Student: What is the target?

Tutor: It is a PIN family toxin from a Burkholderiales toxin-antitoxin system, possibly just one domain of it.

Student: The target sequence is: MRLVLDTNVVISALVWGGVPYQLLQAAAAGTVDLYTSPVLLDELRGVLARPHLAQRLMGQQRSVEQAVEFYAKLCRSVEPLHTPRTVPNDPDDDHVVATAIEAQAHLIVSGDKHLLQLKDSISIPVLKAQDALLRIGGGDQDRDLSP

The starting design, a 70-residue minibinder, is: NEEKEKLKKEIIALMMQIAHAKYTLRQLERDLKEAKSEMDIEDIREFMEFAKDEMEDAKEMLEEAKKKLQ

Folding the sequences together gives this model.
Amino acid sequence: MRLVLDTNVVISALVWGGVPYQLLQAAAAGTVDLYTSPVLLDELRGVLARPHLAQRLMGQQRSVEQAVEFYAKLCRSVEPLHTPRTVPNDPDDDHVVATAIEAQAHLIVSGDKHLLQLKDSISIPVLKAQDALLRIGGGDQDRDLSP
Amino acid sequence: NEEKEKLKKEIIALMMQIAHAKYTLRQLERDLKEAKSEMDIEDIREFMEFAKDEMEDAKEMLEEAKKKLQ
Repeated sequence: MRLVLDTNVVISALVWGGVPYQLLQAAAAGTVDLYTSPVLLDELRGVLARPHLAQRLMGQQRSVEQAVEFYAKLCRSVEPLHTPRTVPNDPDDDHVVATAIEAQAHLIVSGDKHLLQLKDSISIPVLKAQDALLRIGGGDQDRDLSP
Repeated sequence: NEEKEKLKKEIIALMMQIAHAKYTLRQLERDLKEAKSEMDIEDIREFMEFAKDEMEDAKEMLEEAKKKLQ
């Protein structure tokens, strides 16, 4: 299953953990495939460099670069040929959609109201992190033997 | 039975998610008090909204799981 996480989901995972971090754990276990792009990684780096977030990473003994590299290593990178204007008033959300289209992603994970409202406008479902985690855990009967 | 055991595990996970969201909100409230720029304030408020939404979703799922366990 191929996922693209919006930047705020990734930040939440890296800085506070919780449900967003469990999506990163699923990628590390090989349960899902995470996709990103150079423009999304640049956005992530720029936001994590903000003082309140960089300070929390330093409390974890991690630099901004180390956090971005950790996430990048969990992901496969694609580069969209162009970024269409799909999400009004949010060019960063356009990069998420363009990355998901290029990756042929099965899900976009976001809590952003603008992305969640696009469900009928794009063929790729947009789910909140909790709903995505449930779909990963309950979607395949063959995996019950993982026991 | 196996279905009830799955529900018990789900309930525990949801309780932990709610507790974690509460912890995150307390950290963000502290960050908000120390924020120096409007960009940081807006950023912190957006993450607080994120954590609140995740907490409320987990609470709804917790109540449904508890009902199924009965």

Where does it sit?

Tutor: Its two helices lie across the target's Asn8, Trp16 and Pro20, with Arg50, His52 and Arg56 toward one end and Lys128, Gln130 and Leu134 toward the other. All structures and binding effects here come from prediction, with no laboratory measurement behind them.

Student: Would the binder substitutions H20Y and Q27W hurt how it sticks to the target?

Tutor: Yes, they're predicted to hurt. In helix 1, His20 hydrogen-bonds to the backbone of target Trp16 and lies against Gly17 and Gly18, while Gln27 hydrogen-bonds to target Arg56. The variant has no reliable placement. Larger rings may disrupt these polar contacts, and the starting sequence remains the working design.

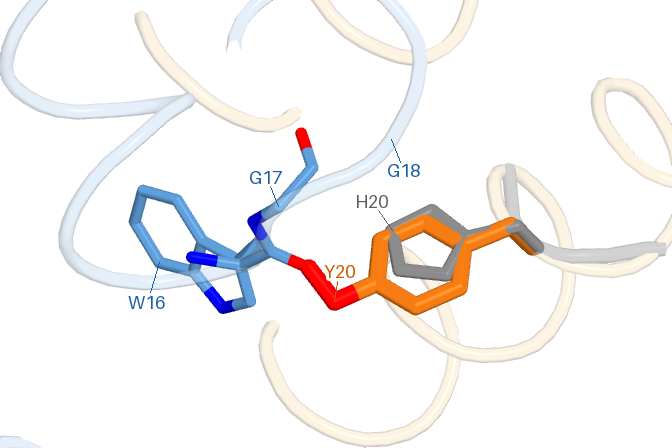
H20Y near target Trp16, Gly17 and Gly18, with the old side chain gray, the new one orange and target residues blue. In every panel, a dashed line is a polar contact in that particular model; the text goes by what most predictions agree on, which may be fewer bonds.

Student: What's your verdict on E46H, D53S and E54Y: help, hindrance or neither?

Tutor: A predicted hindrance, so they're dropped. In helix 2, Glu46 hydrogen-bonds to target Asn8, Asp53 grazes Lys128, and Glu54 rests on Pro20. Removing three acids together leaves the binder's position uncertain, and we can't tell which matters.

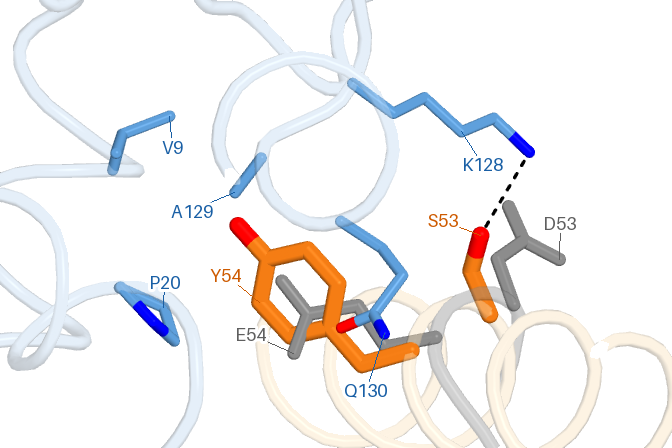
E54Y and D53S near target Pro20, Lys128 and Ala129.

Student: Would H20N and E54V leave binding unaffected?

Tutor: No, predicted binding drops, and no dependable complex emerges. Asparagine may not reach the target's Trp16 backbone as histidine does, and valine, which favors helices less than glutamate, may fit poorly against target Pro20. We keep the starting design.

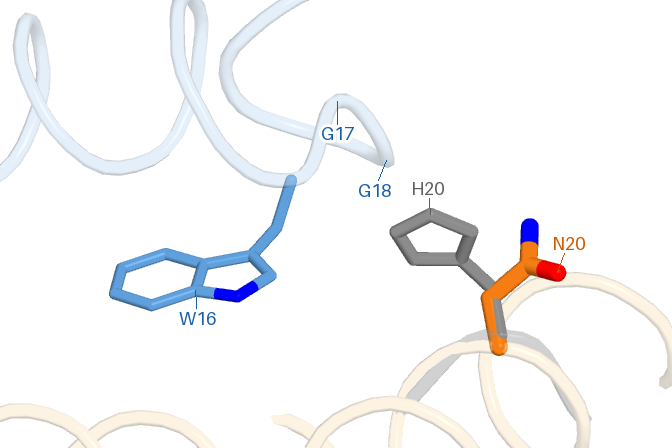
H20N overlaid on the earlier pose, beside target Trp16, Gly17 and Gly18.

Student: Would L28M and M61L hurt?

Tutor: No, they should help, actually, and they enter the working design. Met28 packs against target Trp16 as leucine does, and Leu61 takes over methionine's contacts with target Gln130 and Leu134. Binder His20 stops packing against Trp16. These hydrophobic swaps may fit more snugly, but the contacts don't explain the gain.

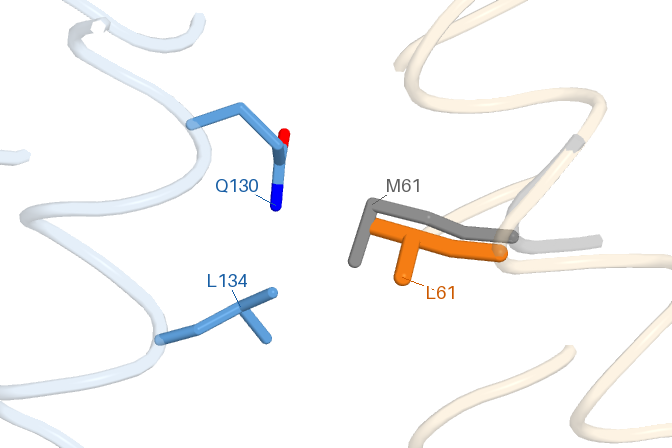
M61L beside target Gln130 and Leu134.

Student: How do you judge Q27E, D40E and F50M?

Tutor: A predicted help, and all are carried forward. Glu27 keeps its backbone hydrogen bond to target Arg56 and adds a salt bridge, which neutral glutamine cannot make. Glu40 still leans on target His52. Flexible Met50 touches target Asn8 and Val9, where phenylalanine touches Asn8 and Gly111. The charge pairing is a plausible contributor, though it isn't isolated.

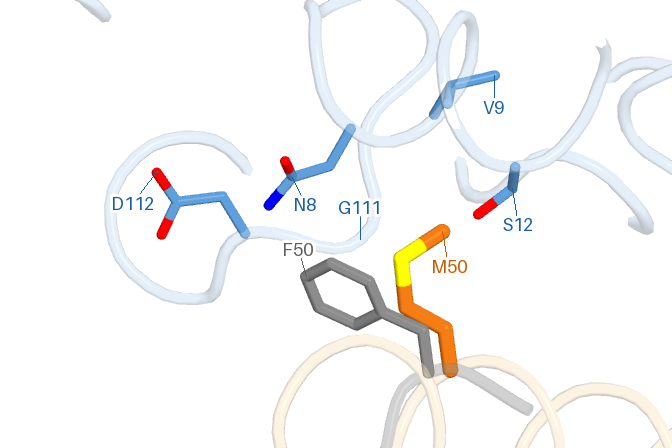
F50M near target Asn8, Val9 and Gly111.

Student: Is binding unchanged by D43M, E46D and M50L?

Tutor: No, predicted binding falls sharply, with no trustworthy pose, so we discard them. Binder Asp43 forms a salt bridge with target Arg50 and a hydrogen bond with His52, and methionine can replace neither. The shorter Asp46 may also miss target Asn8, while branched Leu50 may fit Asn8 and Val9 less well.

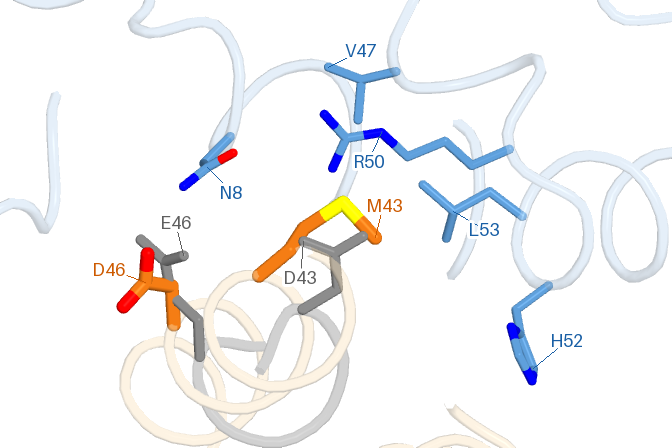
D43M and E46D near target Asn8, Arg50 and His52.

Student: Would M39Q and E46H weaken binding?

Tutor: No, they should strengthen it, and both are kept. Gln39 lies against target Arg50 as methionine does. His46 preserves the hydrogen bond to target Asn8 and adds packing there, which may be the benefit. Binder Phe47 trades target Leu53 for Ser12, and Glu27 loses its backbone bond to Arg56. So E46H, part of an earlier setback, can work in different company.

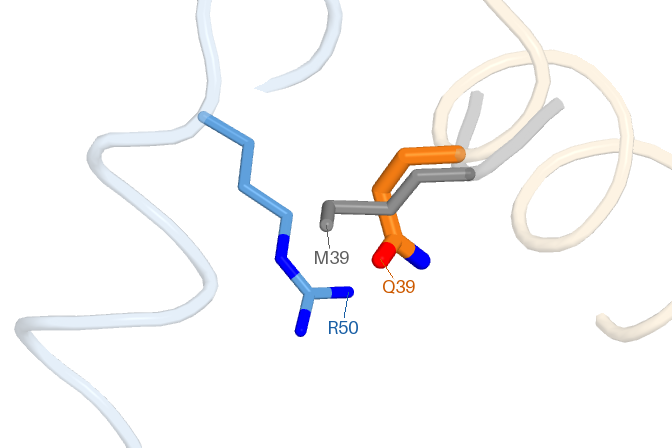
M39Q beside target Arg50.

Student: Are H20F, E49M and E54F a help or a hindrance?

Tutor: A large predicted hindrance, and none is kept. Phe20 touches target Trp16 but cannot hydrogen-bond to its backbone, and Met49 gives up a salt bridge with target Lys113. The binder shifts, bringing Phe54 against target Trp16, Gly17 and Gly18 as well as Pro20. Some contacts appear elsewhere, but binder Met28 leaves Trp16 and Gln39 leaves Arg50. Perhaps His20's bond helps hold the helices in register.

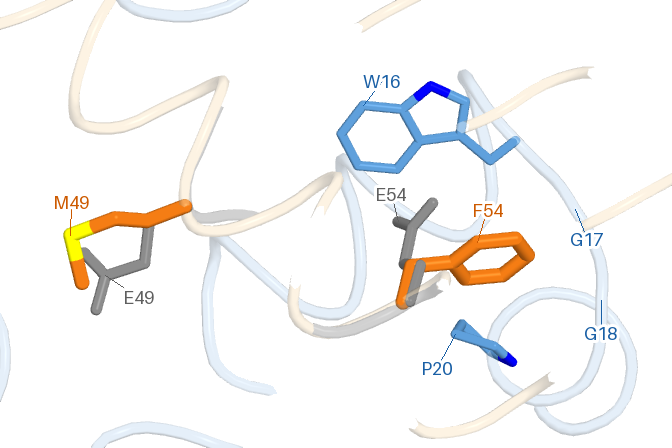
E54F and E49M, with the old binder overlaid on the new pose, near target Trp16, Gly17, Gly18 and Pro20.

Student: Would K9V, T24M and D57N leave things as they are?

Tutor: No, binding is expected to drop, so the working design stands. Position 9 has no lasting target contact either way, and Met24 meets target Trp16 as threonine does. Asn57 still touches target Gln130 but loses the salt bridge to Lys128. Binder Asp53 picks up that lysine, perhaps an inadequate replacement, and His20 slips off target Gly17.

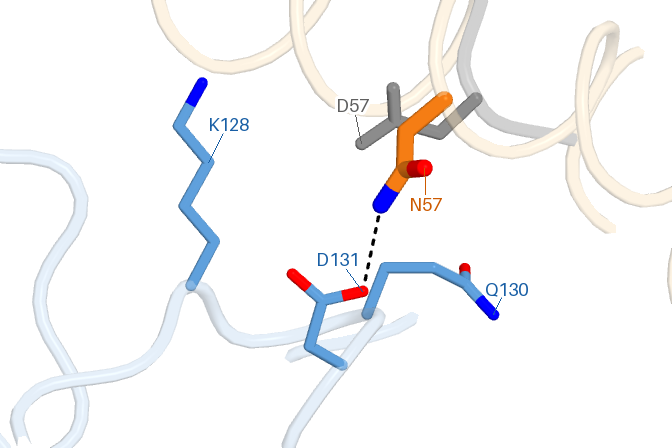
D57N near target Lys128, Gln130 and Asp131.

Student: Would Q39E and D43S hurt?

Tutor: Yes, they're predicted to, and we leave them out. Glu39 gains a salt bridge with target Arg50. Ser43 keeps the hydrogen bond to target His52, but loses aspartate's salt bridge to Arg50 and its packing against both. Moving the charge one helical turn apparently doesn't replace a residue that engages the two together.

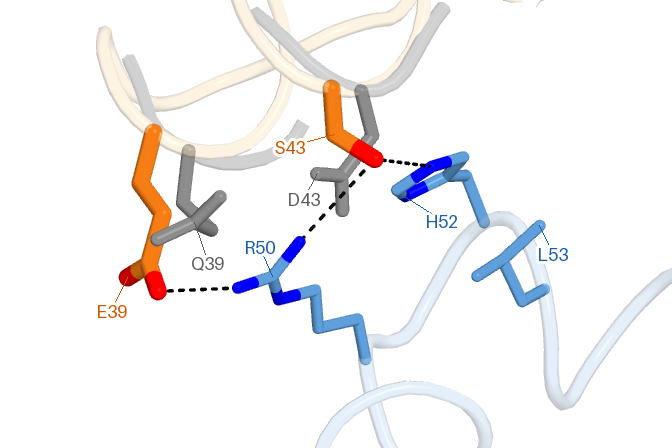
D43S and Q39E near target Arg50, His52 and Leu53.

Student: What's the verdict on M28H and D31E?

Tutor: A hindrance in the prediction, so neither stays. His28 still meets target Trp16, though it is more polar than methionine. Glu31 only brushes Trp16 and Arg56, whereas Asp31 forms a salt bridge with that arginine. The charge is the same, so side-chain length may matter here.

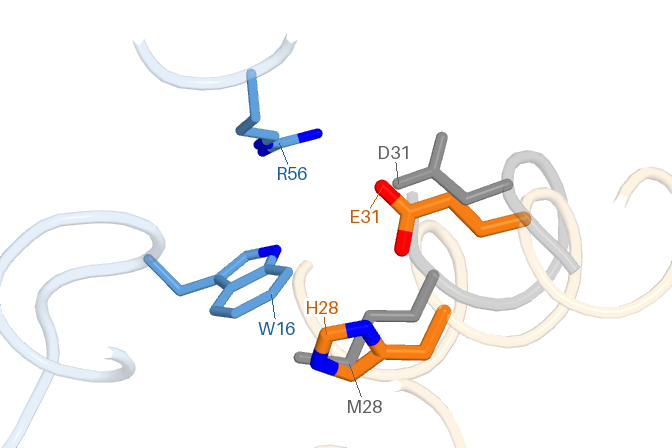
D31E and M28H near target Trp16 and Arg56.

Student: Is it true that D43Y, H46L and D57N would make no difference?

Tutor: No, modelled binding drops steeply, and the binder can't be placed with confidence. Tyr43 lacks the charge for target Arg50, Leu46 cannot hydrogen-bond to Asn8, and Asn57 lacks the charge for Lys128. Polar anchors along helix 2 are probably lost together. The working design is unchanged.

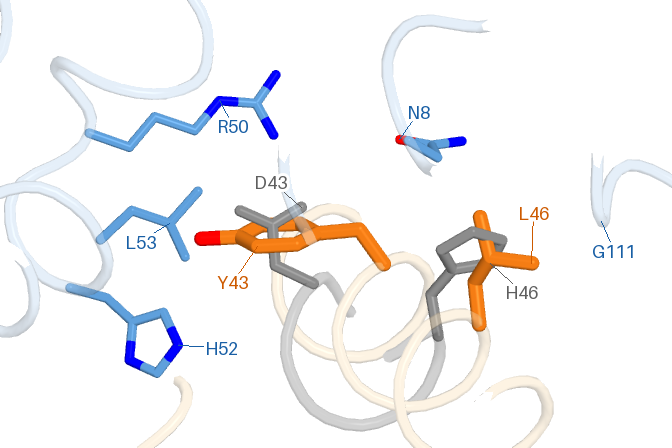
D43Y and H46L near target Asn8, Arg50 and His52.

Student: Would A21Y, E49R and E54Y hurt?

Tutor: No, they should help, and we adopt them. Ala21 makes no lasting contact, but Tyr21 reaches target Val19, packing against it and hydrogen-bonding to its backbone. Tyr54 keeps glutamate's contacts with target Val19 and Pro20 and extends to Ala129. Arg49 forfeits the salt bridge to target Lys113, while binder Gln17 leaves Val19 and His20 leaves Gly17. The rings' coverage of this nonpolar patch plausibly outweighs those losses. E54Y also appears in round two, so that setback may reflect its companions or the earlier background.

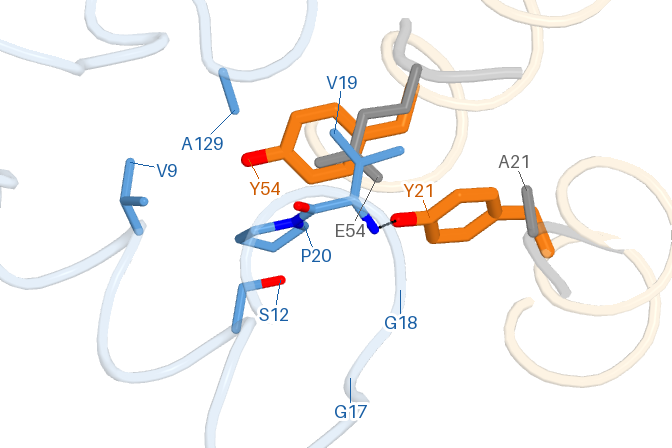
E54Y and A21Y near target Val19, Pro20 and Ala129.

Student: Do M28S, D43N and D57R help, hinder or do neither?

Tutor: They're predicted to hinder greatly, leaving no credible pose, and are set aside. Ser28 offers target Trp16 little surface, Asn43 has aspartate's shape without its charge for target Arg50, and Arg57 puts a positive charge beside target Lys128. Any of these could contribute.

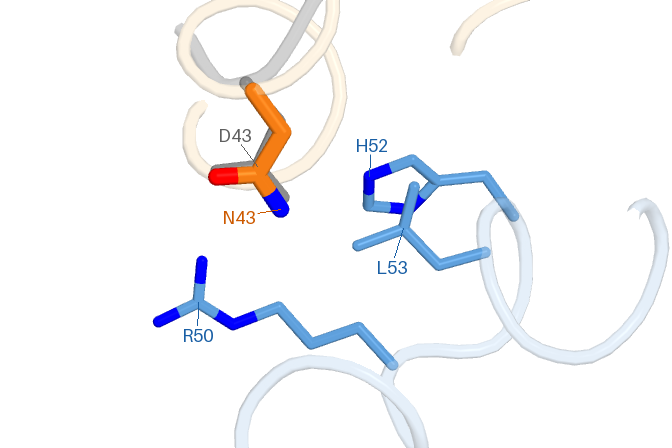
D43N overlaid on the earlier pose, near target Arg50, His52 and Leu53.

Student: Would A58N and K66Q leave binding unaffected?

Tutor: Yes, essentially unaffected in the prediction, so they aren't adopted. Asn58 adds a hydrogen bond to target Gln130 that alanine cannot make, and position 66 stays out of contact. A new hydrogen bond may gain little when it merely replaces bonds to water.

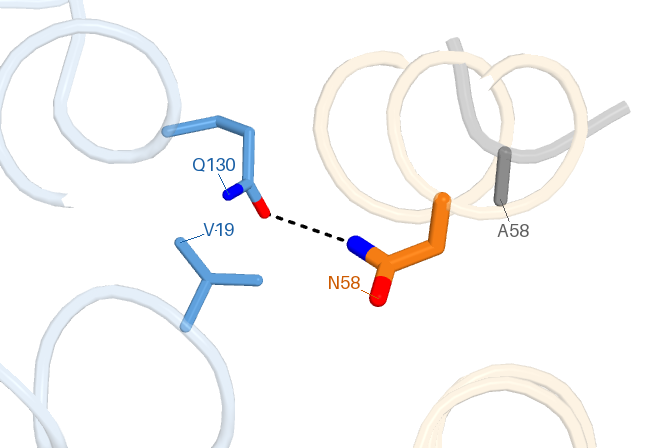
A58N near target Val19 and Gln130.

Student: Would F47L and Y54W hurt?

Tutor: Yes, they're predicted to hurt a great deal, and the pose becomes unreliable. Binder Phe47 nestles among target Asn8, Ile11 and Trp16, a space leucine may underfill. Tryptophan may be too bulky where Tyr54 meets target Val19, Pro20 and Ala129. Either could be responsible, and we retain Phe47 and Tyr54.

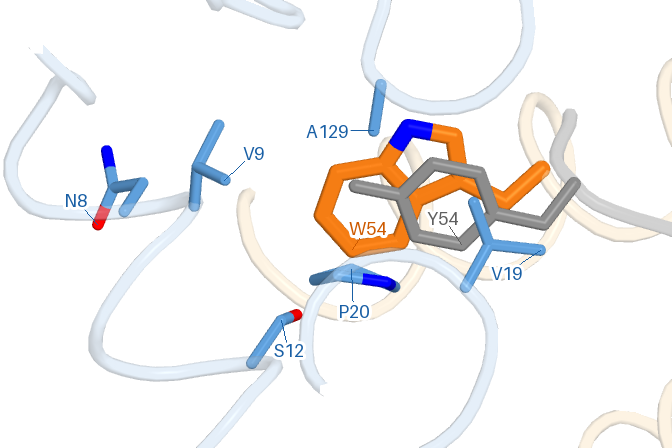
Y54W near target Val19, Pro20 and Ala129.

Student: What's your call on K6R, T24V and K36T?

Tutor: A predicted help, and they join the working design. Position 6 in helix 1 and position 36 in the connecting loop have no lasting target contact, before or after. Val24 touches target Trp16 as threonine does, with a methyl replacing the hydroxyl, which may suit the indole ring better. Binder His20 loses its contact with target Gly18. The distant substitutions could matter too.

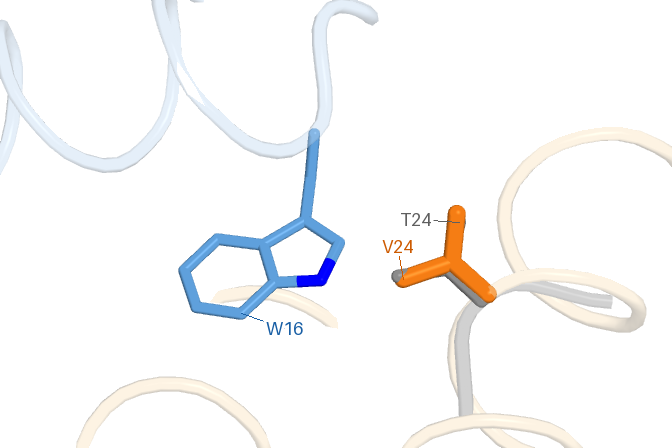
T24V beside target Trp16.

Student: Is it true that L14Y and Y23K would leave binding as it is?

Tutor: No, predicted binding rises, and both are kept. Tyr14 just grazes target Leu134, which leucine doesn't steadily reach, and position 23 makes no lasting contact in either form. So little changes at the interface that the contacts don't account for the result.

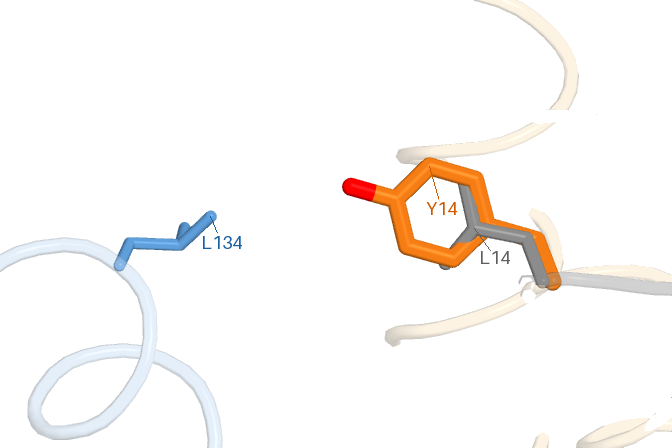
L14Y near target Leu134.

Student: Which design comes out best overall?

Tutor: The one from that round, predicted to bind far better than the start, with a confidently modelled interface. Its sequence is: NEEKERLKKEIIAYMMQIAHYKKVLREMERDLKEATSEQEIEDIRHFMRMAKDYMEDAKELLEEAKKKLQ

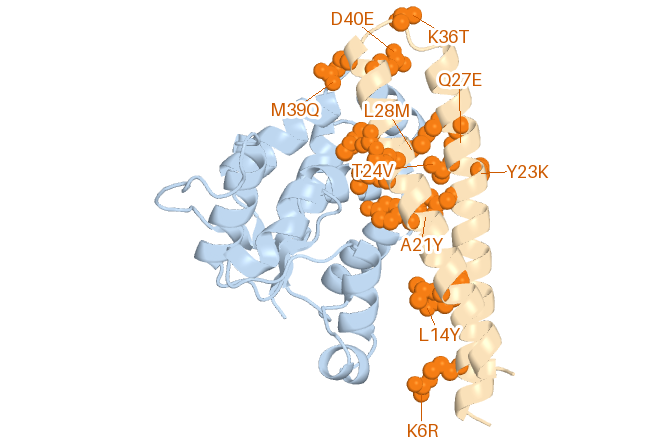
The whole final complex, with the target pale blue, the binder pale orange and side chains that differ from the start as orange spheres.

Student: So what does this target want from a binder?

Tutor: The predictions favor a nonpolar center with polar anchors around it, though every round combines substitutions, so individual roles are inferred. The binder's Val24, Met28 and aromatic Phe47 cover target Trp16. Its Tyr21 and Tyr54 cover the Val19 and Pro20 patch, Met50 meets Asn8 and Val9, and Leu61 meets Gln130 and Leu134.

The target's basic residues call for acids on the binder: Glu27 and Asp31 for Arg56, Asp57 for Lys128, and Asp43 for Arg50 and neighboring His52. Binder histidines at 20 and 46 supply hydrogen bonds to the target's Trp16 backbone and Asn8.

The predictions disfavor variants that replace the binder's His20, Asp43 or Asp57, lengthen Asp31, put a polar residue at 28, or shrink Phe47 while enlarging Tyr54. They favor filling out the nonpolar surface while keeping those anchors in place.